# Mutations in a minibinder against ZapA

The target is cell division protein ZapA from Enterobacteriaceae.

Target sequence: MTAKIGPITVTLDMRWHVARSREVLEELQRRVSELSPRISEDDALRTLLLDMTFDYLKAKSQVEQTTE

Starting binder sequence: SLEELRKKLEELLKEIEELEKEANASENPDAELVKFSVSVLKDKAEDLIEFIEKLEKKGKSSPKIEDIIESPIETIYFLFELAKKLYKKIKAS

Predicted starting complex, target first:
């Protein structure tokens, strides 16, 4: 199964059972839409990966805030 | 189930670690972005696995708890697929 994030096409492995993939995909698509409309696949990959990784690095873990 | 989610995340972690090993062997400066990203993903996956294990030991499971866990798993998976695609393009160039 394939998904598109701007110029990026990713192939999803069915073994992973990506149940909430729509929400994650829509966020990634939103981020790419804020970039140049003619951004290349390579530039989009590098930008998304860098931006999302930094956000993850600095983000407070949602699991630390879960109710018991 | 929490056990199924934990096992899938453990399988993903193994794939992340394999990509990290391949990226570490690369001399291409662009592999540094892949190495950085997979390092962060590895740390987040490990933290999430530990959290799921604690919930399993307490016998806590609900659709709400599983929803809270599924979103970060899917985020890690998507970022891993992006990192893997970037690495393959670096290798092919």
């Amino acid at each position: 199964m394939t998904a598109k994030i701007g110029p990026i096409t990713v192939t999803l492995d069915m073994r992973w059972h990506v149940a909430r993939s729509r929400e994650v995909l829509e966020e990634l698509q939103r981020r790419v839409s804020e970039l140049s409309p003619r951004i290349s696949e390579d530039d989009a990959l590098r930008t998304l990966l860098l931006d999302m990784t930094f956000d993850y690095l600095k983000a407070k873990s949602q699991v630390e805030q879960t109710t018991e | 189930s929490l056990e199924e989610l934990r096992k899938k995340l453990e399988e993903l972690l193994k794939e992340i670690e394999e990509l990290e090993k391949e990226a570490n062997a690369s001399e291409n400066p662009d592999a540094e972005l892949v190495k950085f990203s997979v390092s962060v993903l590895k740390d987040k996956a490990e933290d999430l696995i530990e959290f799921i294990e604690k919930l399993e030991k307490k016998g806590k499971s609900s659709p709400k708890i599983e929803d809270i866990i599924e979103s970060p798993i899917e985020t890690i998976y998507f970022l891993f697929e992006l990192a893997k695609k970037l690495y393959k393009k670096i290798k092919a160039s």

All structures and effects described here come from computation, and none has been confirmed by experiment.

## Leu82 to Val and Ala83 to Tyr

The first design mutates Leu82 to Val and Ala83 to Tyr in the binder's third helix, and is predicted to weaken binding greatly. Originally, Leu82 rests against target Leu45 and Leu48, and Ala83 against target Leu49. The mutant cannot be placed reliably on the target. Valine may fall short of this hydrophobic patch, or tyrosine may crowd it. The starting sequence remains the working design, the best so far and the basis for comparison.

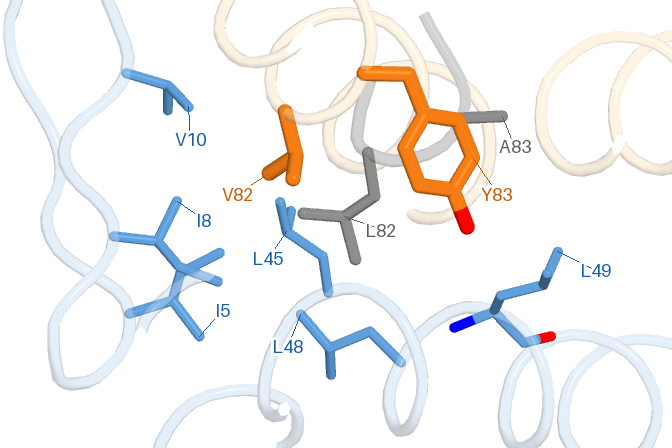
Leu82 to Val and Ala83 to Tyr near target Leu45, Leu48 and Leu49, with old side chains in gray, new ones in orange and target residues in blue. Dashes in these pictures mark polar contacts in a single prediction; the description keeps to bonds found in a majority of the models.

## Glu15 to Gln and Asp30 to Pro

Mutating Glu15 to Gln in the first helix and Asp30 to Pro in the second leaves predicted binding about the same. The acids form salt bridges with target Arg15 and Arg46, respectively, whereas neither replacement keeps a stable contact. These bridges seem dispensable, perhaps because water competes for the charges. Neither mutation is kept.

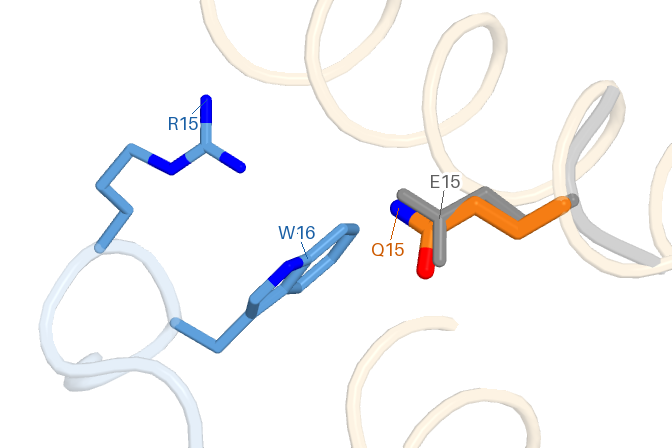
Glu15 to Gln beside target Arg15 and Trp16.

## Glu11 to Arg and Leu82 to Glu

With Glu11 changed to Arg and Leu82 to Glu, the predicted effect is neutral. Position 11, in the first helix, loses contact with target Trp16. Glu82 lies against target Ile8, Leu45 and the like-charged Glu41, normally a poor setting for an acid. The binder shifts on the target, which may explain the tolerance. The working design is unchanged.

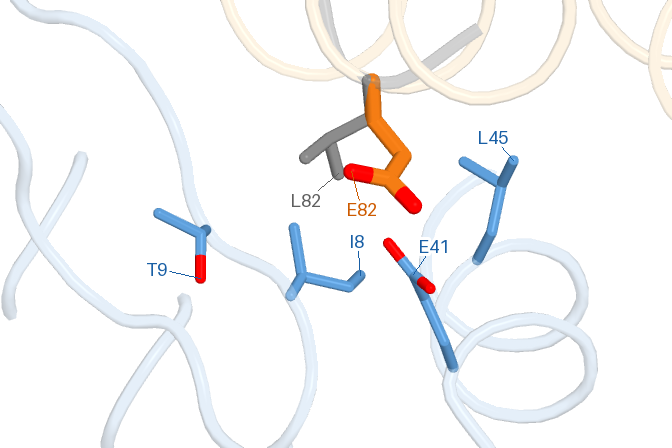
Leu82 to Glu near target Ile8, Glu41 and Leu45, with the old binder laid onto the new pose.

## Ser37 to Glu, Glu74 to Asp and Phe78 to Tyr

Together, Ser37 to Glu, Glu74 to Asp and Phe78 to Tyr are expected to hurt considerably. In the working design, Ser37 of the second helix hydrogen-bonds to target Thr53. On the third helix, Glu74 bonds to the target backbone from Ala19 to Ser21, and Phe78 sits among target Leu12, Val24, Leu25 and Leu28. The mutant has no dependable pose from which to identify a cause, and it is discarded.

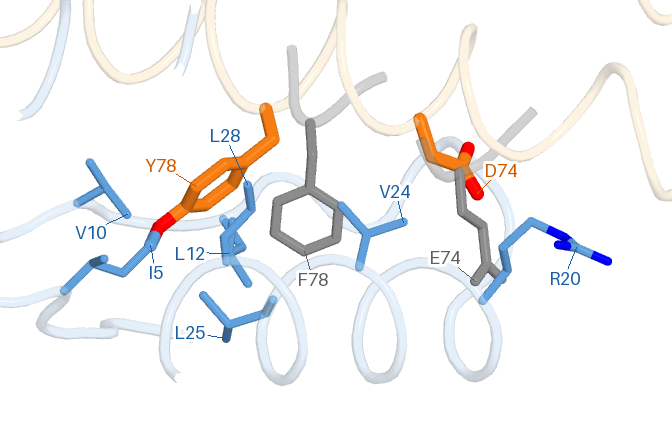
Phe78 to Tyr and Glu74 to Asp with target Leu12, Arg20, Val24, Leu25 and Leu28.

## Pro72 to Leu, Leu79 to Val and Leu86 to Ile

Three mutations in the third helix, Pro72 to Leu, Leu79 to Val and Leu86 to Ile, are predicted to diminish binding. Position 72 gives up a backbone hydrogen bond to target Tyr56 and meets Lys60 instead. Val79 keeps target Met52 but exchanges Tyr56 for Leu57, while Ile86 adds target Leu45 and Leu49. Binder Leu41 also leaves Tyr56, so poorer enclosure of that ring may outweigh the gains. The design is set aside.

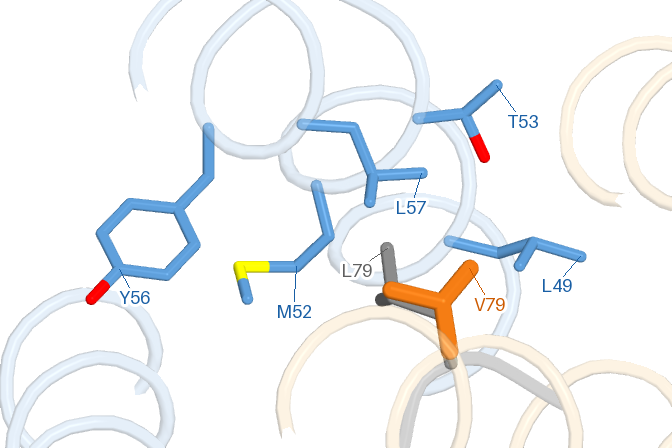
Leu79 to Val near target Met52, Tyr56 and Leu57.

## Glu74 to Asp and Leu79 to Arg

For Glu74 to Asp paired with Leu79 to Arg, the predicted effect is strongly negative. The pair shortens the acid that bonds to the target backbone around Arg20, and puts a charge where leucine touches target Met52 and Tyr56. Either could be disruptive here, but the modelled complex is too uncertain to say how. Both are dropped.

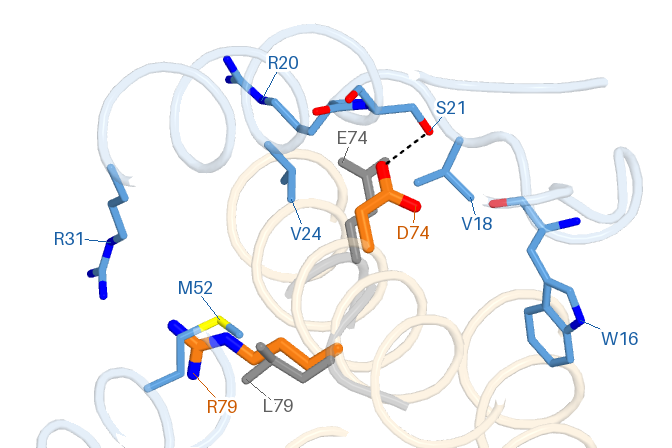
Glu74 to Asp and Leu79 to Arg with target Arg20, Ser21, Val24 and Met52.

## Val40 to Tyr and Lys60 to Met

Replacing Val40 with Tyr and Lys60 with Met is predicted to weaken binding. Val40, on the second helix, fits against target Thr53 and Leu57, whereas binder Lys60 lies in a loop with no lasting target contact. No reliable pose emerges. The bulky ring at position 40 is the likelier cause, and the working design stays as it is.

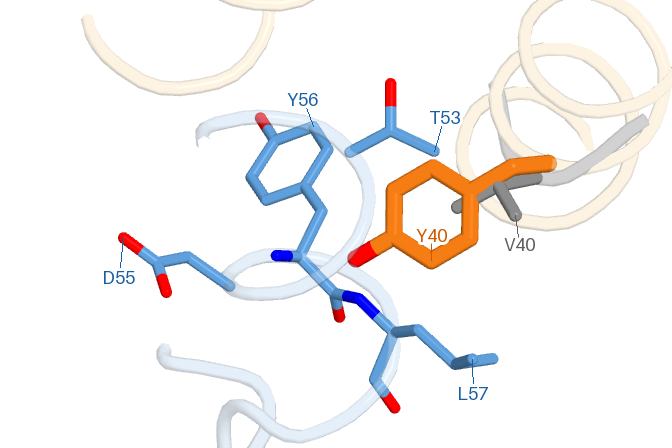
Val40 to Tyr near target Thr53, Tyr56 and Leu57, with the variant laid onto the earlier design's pose.

## Lys8 to Ile, Glu15 to Asp and Ser37 to Glu

The combination of Lys8 to Ile, Glu15 to Asp and Ser37 to Glu is expected neither to help nor to hurt. In the first helix, Ile8 still touches target Trp16 but cannot make lysine's hydrogen bond to the backbone of target Arg15. The shorter Asp15 hardly reaches that arginine, and binder Glu11 takes over the salt bridge. Glu37 preserves the hydrogen bond to target Thr53. These exchanges appear to balance, and none is adopted.

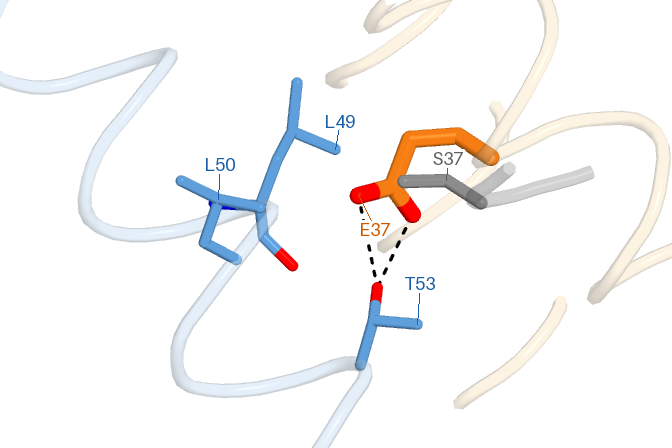
Ser37 to Glu beside target Leu49, Leu50 and Thr53.

## Val40 to Tyr, Phe51 to Trp and Glu81 to Thr

A design carrying Val40 to Tyr, Phe51 to Trp and Glu81 to Thr is expected to hurt binding. Tyr40 retains target Thr53 but loses Leu57. Further along the second helix, Trp51 leaves target Val63 and only grazes Lys60, while Thr81 on the third helix gains target Val10. Binder Phe36, Ser37 and Leu41 all lose contacts, suggesting that the larger rings unseat the second helix. The design is not retained.

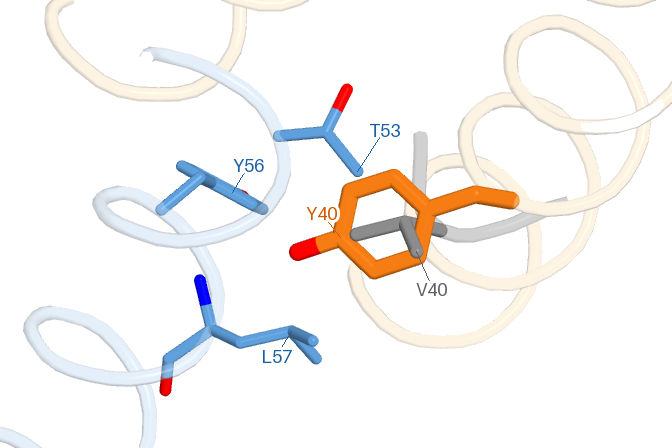
Val40 to Tyr with target Thr53, Tyr56 and Leu57.

## Lys8 to Ile, Phe78 to Tyr and Lys89 to Arg

Mutating Lys8 to Ile, Phe78 to Tyr and Lys89 to Arg is predicted to strengthen binding. Ile8 now touches target Val18 as well as Trp16, and binder Leu5 and Ile73 also close on Val18. Tyr78 occupies the same hydrophobic patch as phenylalanine, and Arg89, late in the third helix, maintains the salt bridges to target Glu41 and Asp42. Better burial of Val18 is a plausible explanation, though no mutation is isolated. All three enter the working design.

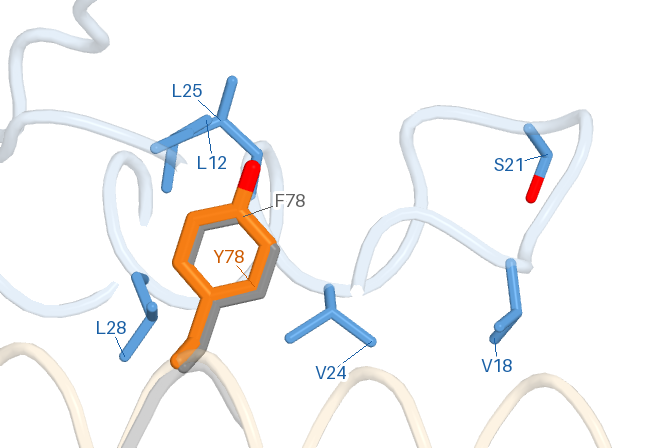
Phe78 to Tyr among target Leu12, Val24, Leu25 and Leu28.

## Lys44 to Ala, Glu74 to Asp and Leu79 to Arg

On this new background, Lys44 to Ala, Glu74 to Asp and Leu79 to Arg are predicted to diminish binding sharply. Lys44, on the second helix, had bonded to the backbone of target Tyr56 and lain along Leu57 and Lys60. Glu74 had bonded to target His17 and the adjoining backbone, and Leu79 had touched target Met52. Disturbing all these sites may be too much, but no trustworthy pose is available to check. The mutations are dropped.

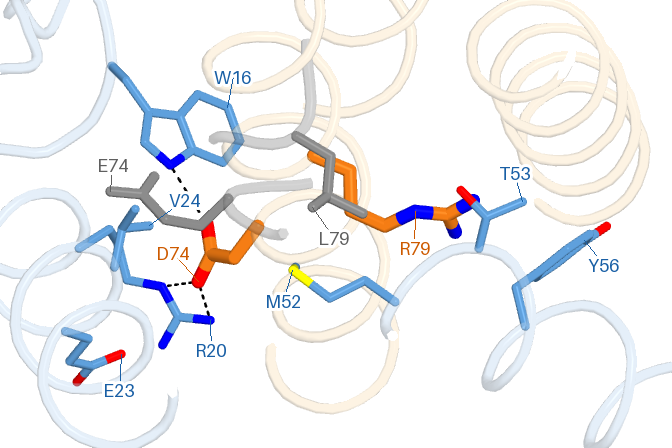
Glu74 to Asp and Leu79 to Arg with target Arg20, Val24, Met52 and Tyr56.

## Phe51 to Arg and Glu81 to Leu

When Phe51 becomes Arg and Glu81 becomes Leu, the predicted effect is positive. Phenylalanine merely rests on target Thr67, whereas arginine hydrogen-bonds to it and to the backbone of target Glu64, which suits this polar end of the target. Leu81 replaces a scarcely engaged acid with a nonpolar contact on target Val10. Either or both may contribute, and both are carried forward.

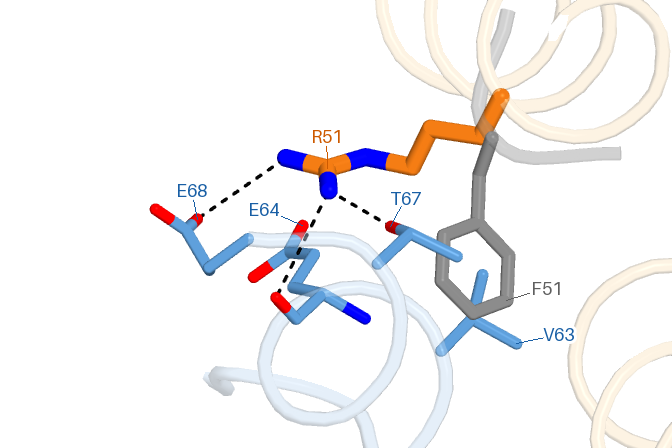
Phe51 to Arg near target Val63, Glu64, Thr67 and Glu68.

## Ala31 to Val, Glu74 to Asp and Leu79 to Arg

Ala31 to Val, together with Glu74 to Asp and Leu79 to Arg, is expected to hurt severely. Position 31, on the second helix, has no persistent target contact in either form. Asp74 keeps target Ser21 but loses Val24, and Arg79 keeps target Met52 but loses Leu49. Binder Ser37 also releases target Leu49 and Thr53. The central packing seems to loosen, although this hardly accounts for so large an effect. The working design stands.

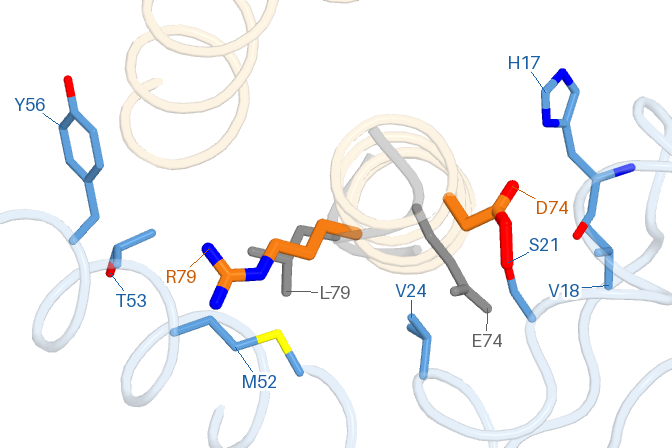
Glu74 to Asp and Leu79 to Arg with target Ser21, Val24 and Met52.

## Tyr78 to Phe and Leu82 to Ile

Returning Tyr78 to Phe while mutating Leu82 to Ile is predicted to weaken binding. Phe78 keeps the ring's hydrophobic partners and adds target Ser21. Ile82 keeps target Leu45 and trades Ile8 for Leu28, Leu48 and Leu49, while binder Arg51 loses its bond to the backbone of target Glu64. The contacts offer no clear explanation, and broader packing evidently need not mean a better fit. Tyr78 and Leu82 are retained.

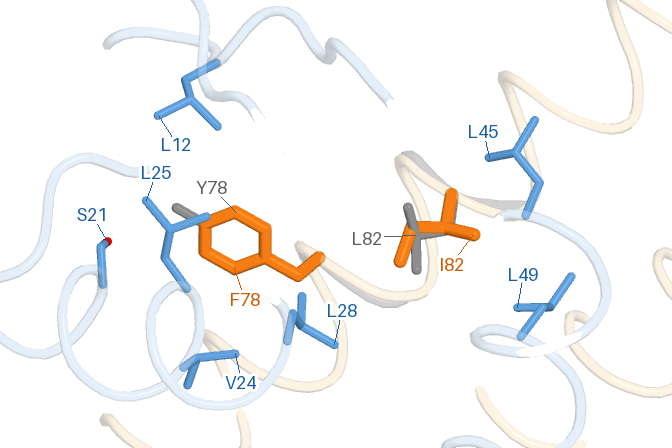
Tyr78 to Phe and Leu82 to Ile among target Val24, Leu25, Leu28, Leu45 and Leu49.

## Ala31 to Val, Lys44 to Ala and Leu79 to Arg

Combining Ala31 to Val, Lys44 to Ala and Leu79 to Arg is predicted to boost binding. Val31 remains uninvolved. Ala44 forfeits a salt bridge to target Glu64 but still touches Tyr56, which binder Arg79 and Val40 now also contact. Arginine's long aliphatic stem can lie along target Met52 and Tyr56, and the small alanine may give the ring room.

The earlier design with Val31 and Arg79 differs only in having Lys44 and Asp74, so the reversal traces to one or both of those positions. All three mutations join the working design.

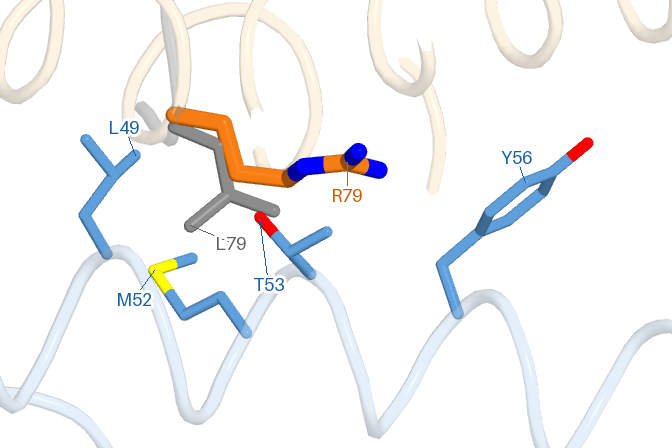
Leu79 to Arg beside target Met52 and Tyr56.

## Arg51 to Met and Glu74 to Trp

The predicted effect of Arg51 to Met with Glu74 to Trp is negative. Arg51 by now only brushes target Val63, and methionine makes no stable contact. Trp74 spreads over target Trp16, Arg20, Ser21 and Val24 but loses the hydrogen bond to target His17. Binder Leu5, Ile8 and Glu70 all part from target Val18, suggesting that the indole displaces this loop. Neither mutation is kept.

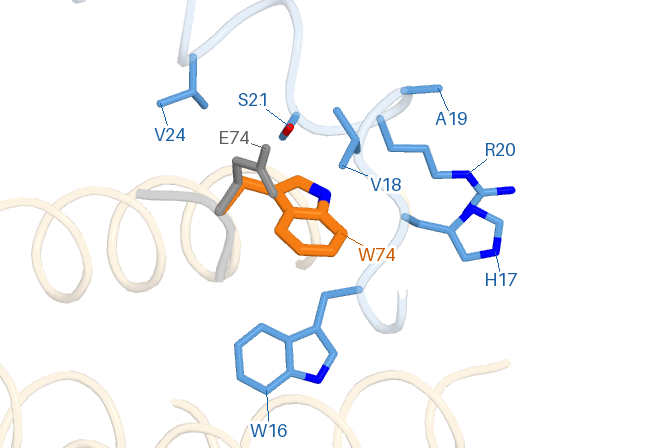
Glu74 to Trp near target Trp16, His17, Val18, Arg20 and Val24.

## Phe36 to Glu, Thr75 to Ser and Tyr78 to Ile

Changing Phe36 to Glu, Thr75 to Ser and Tyr78 to Ile is predicted to weaken binding markedly. Glu36, on the second helix, abandons target Thr53 and Phe54. Ile78 holds target Val24 and Leu25 but no longer reaches Ile5 or Leu28, and neighbouring position 75 is marginal before and after. Removing the aromatic rings probably leaves both patches poorly covered. The design is discarded.

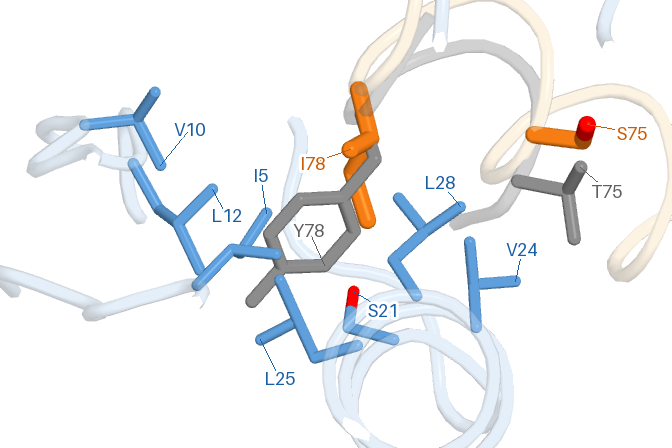
Tyr78 to Ile and Thr75 to Ser with target Ile5, Val24, Leu25 and Leu28.

## Phe36 to Leu and Ser37 to Thr

Even the conservative mutations Phe36 to Leu and Ser37 to Thr are expected to hurt greatly. Leu36 reaches target Thr53 but not Phe54, and Thr37 only skims target Leu49, on which serine had rested. Binder Asp47 also loses its bonds to target Tyr56 and Lys60. Lost aromatic packing would fit both substitutions at position 36, though the branched threonine may share responsibility. The working design is unchanged.

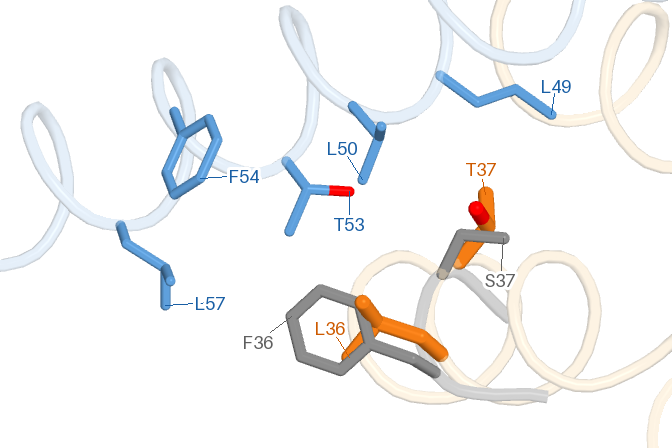
Phe36 to Leu and Ser37 to Thr near target Leu49, Thr53 and Phe54.

## Glu32 to Asp and Glu74 to Asp

Shortening both Glu32 and Glu74 to Asp has essentially no predicted effect. Position 32, on the second helix, makes no regular target contact either way. Asp74 loses the hydrogen bond to target His17 but still lies against Ala19 and Val24. It is tolerated here even alongside Arg79, so the earlier losses with aspartate appear to depend on the surrounding sequence. The mutations are not adopted.

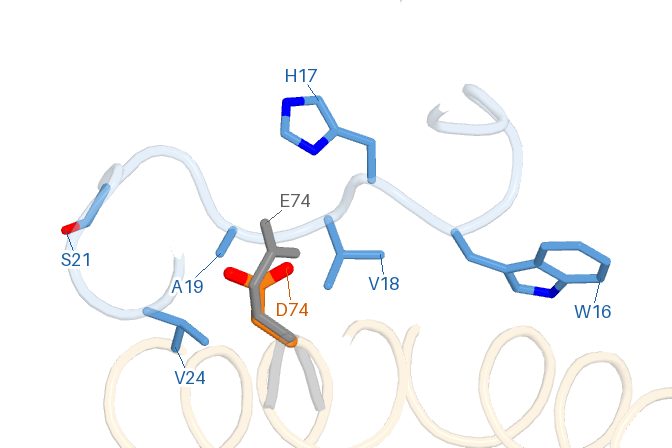
Glu74 to Asp near target His17, Ala19 and Val24.

## The final design and what the predictions favor

The best design carries Ile8, Val31, Ala44, Arg51, Tyr78, Arg79, Leu81 and Arg89. It is predicted to bind far more strongly than the starting sequence, with a confidently modelled interface.

Final binder sequence: SLEELRKILEELLKEIEELEKEANASENPDVELVKFSVSVLKDAAEDLIERIEKLEKKGKSSPKIEDIIESPIETIYYRFLLAKKLYKRIKAS

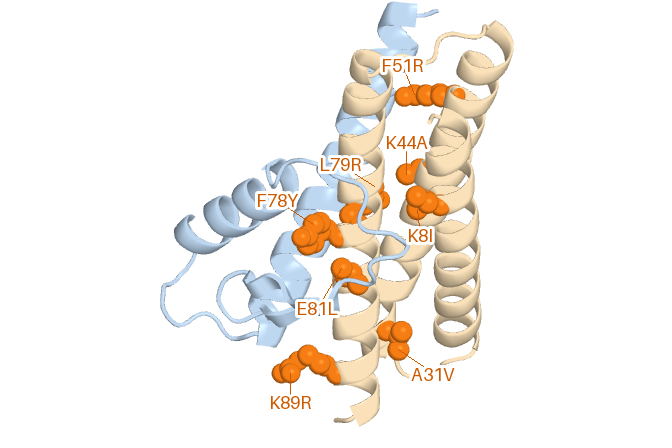
The final complex, with the target in pale blue, the binder in pale orange and side chains that differ from the start as orange spheres.

The predictions favor a largely hydrophobic interface carried by the binder's second and third helices, although the mutations come in groups and individual preferences remain inferences. Aromatic rings suit position 36, against target Phe54, and position 78, against target Val24, Leu25 and Leu28. Leucines suit position 81, on target Val10, and position 82, on target Leu45 and Leu48. Compact Ser37 and Ala83 meet target Leu49, while Val40, Ala44 and the long Arg79 surround target Tyr56.

At the edges, the favored arrangement has nonpolar Leu5, Ile8 and Ile73 covering target Val18, an acid at position 74 beside that loop, and basic residues at positions 85 and 89 facing the target's Glu41 and Asp42. The salt bridges from binder positions 15 and 30 appear optional. The predictions argue against bulky rings at positions 40, 74 and 83, against removing the rings at 36 and 78, and against assuming that a mutation behaves alike on every background.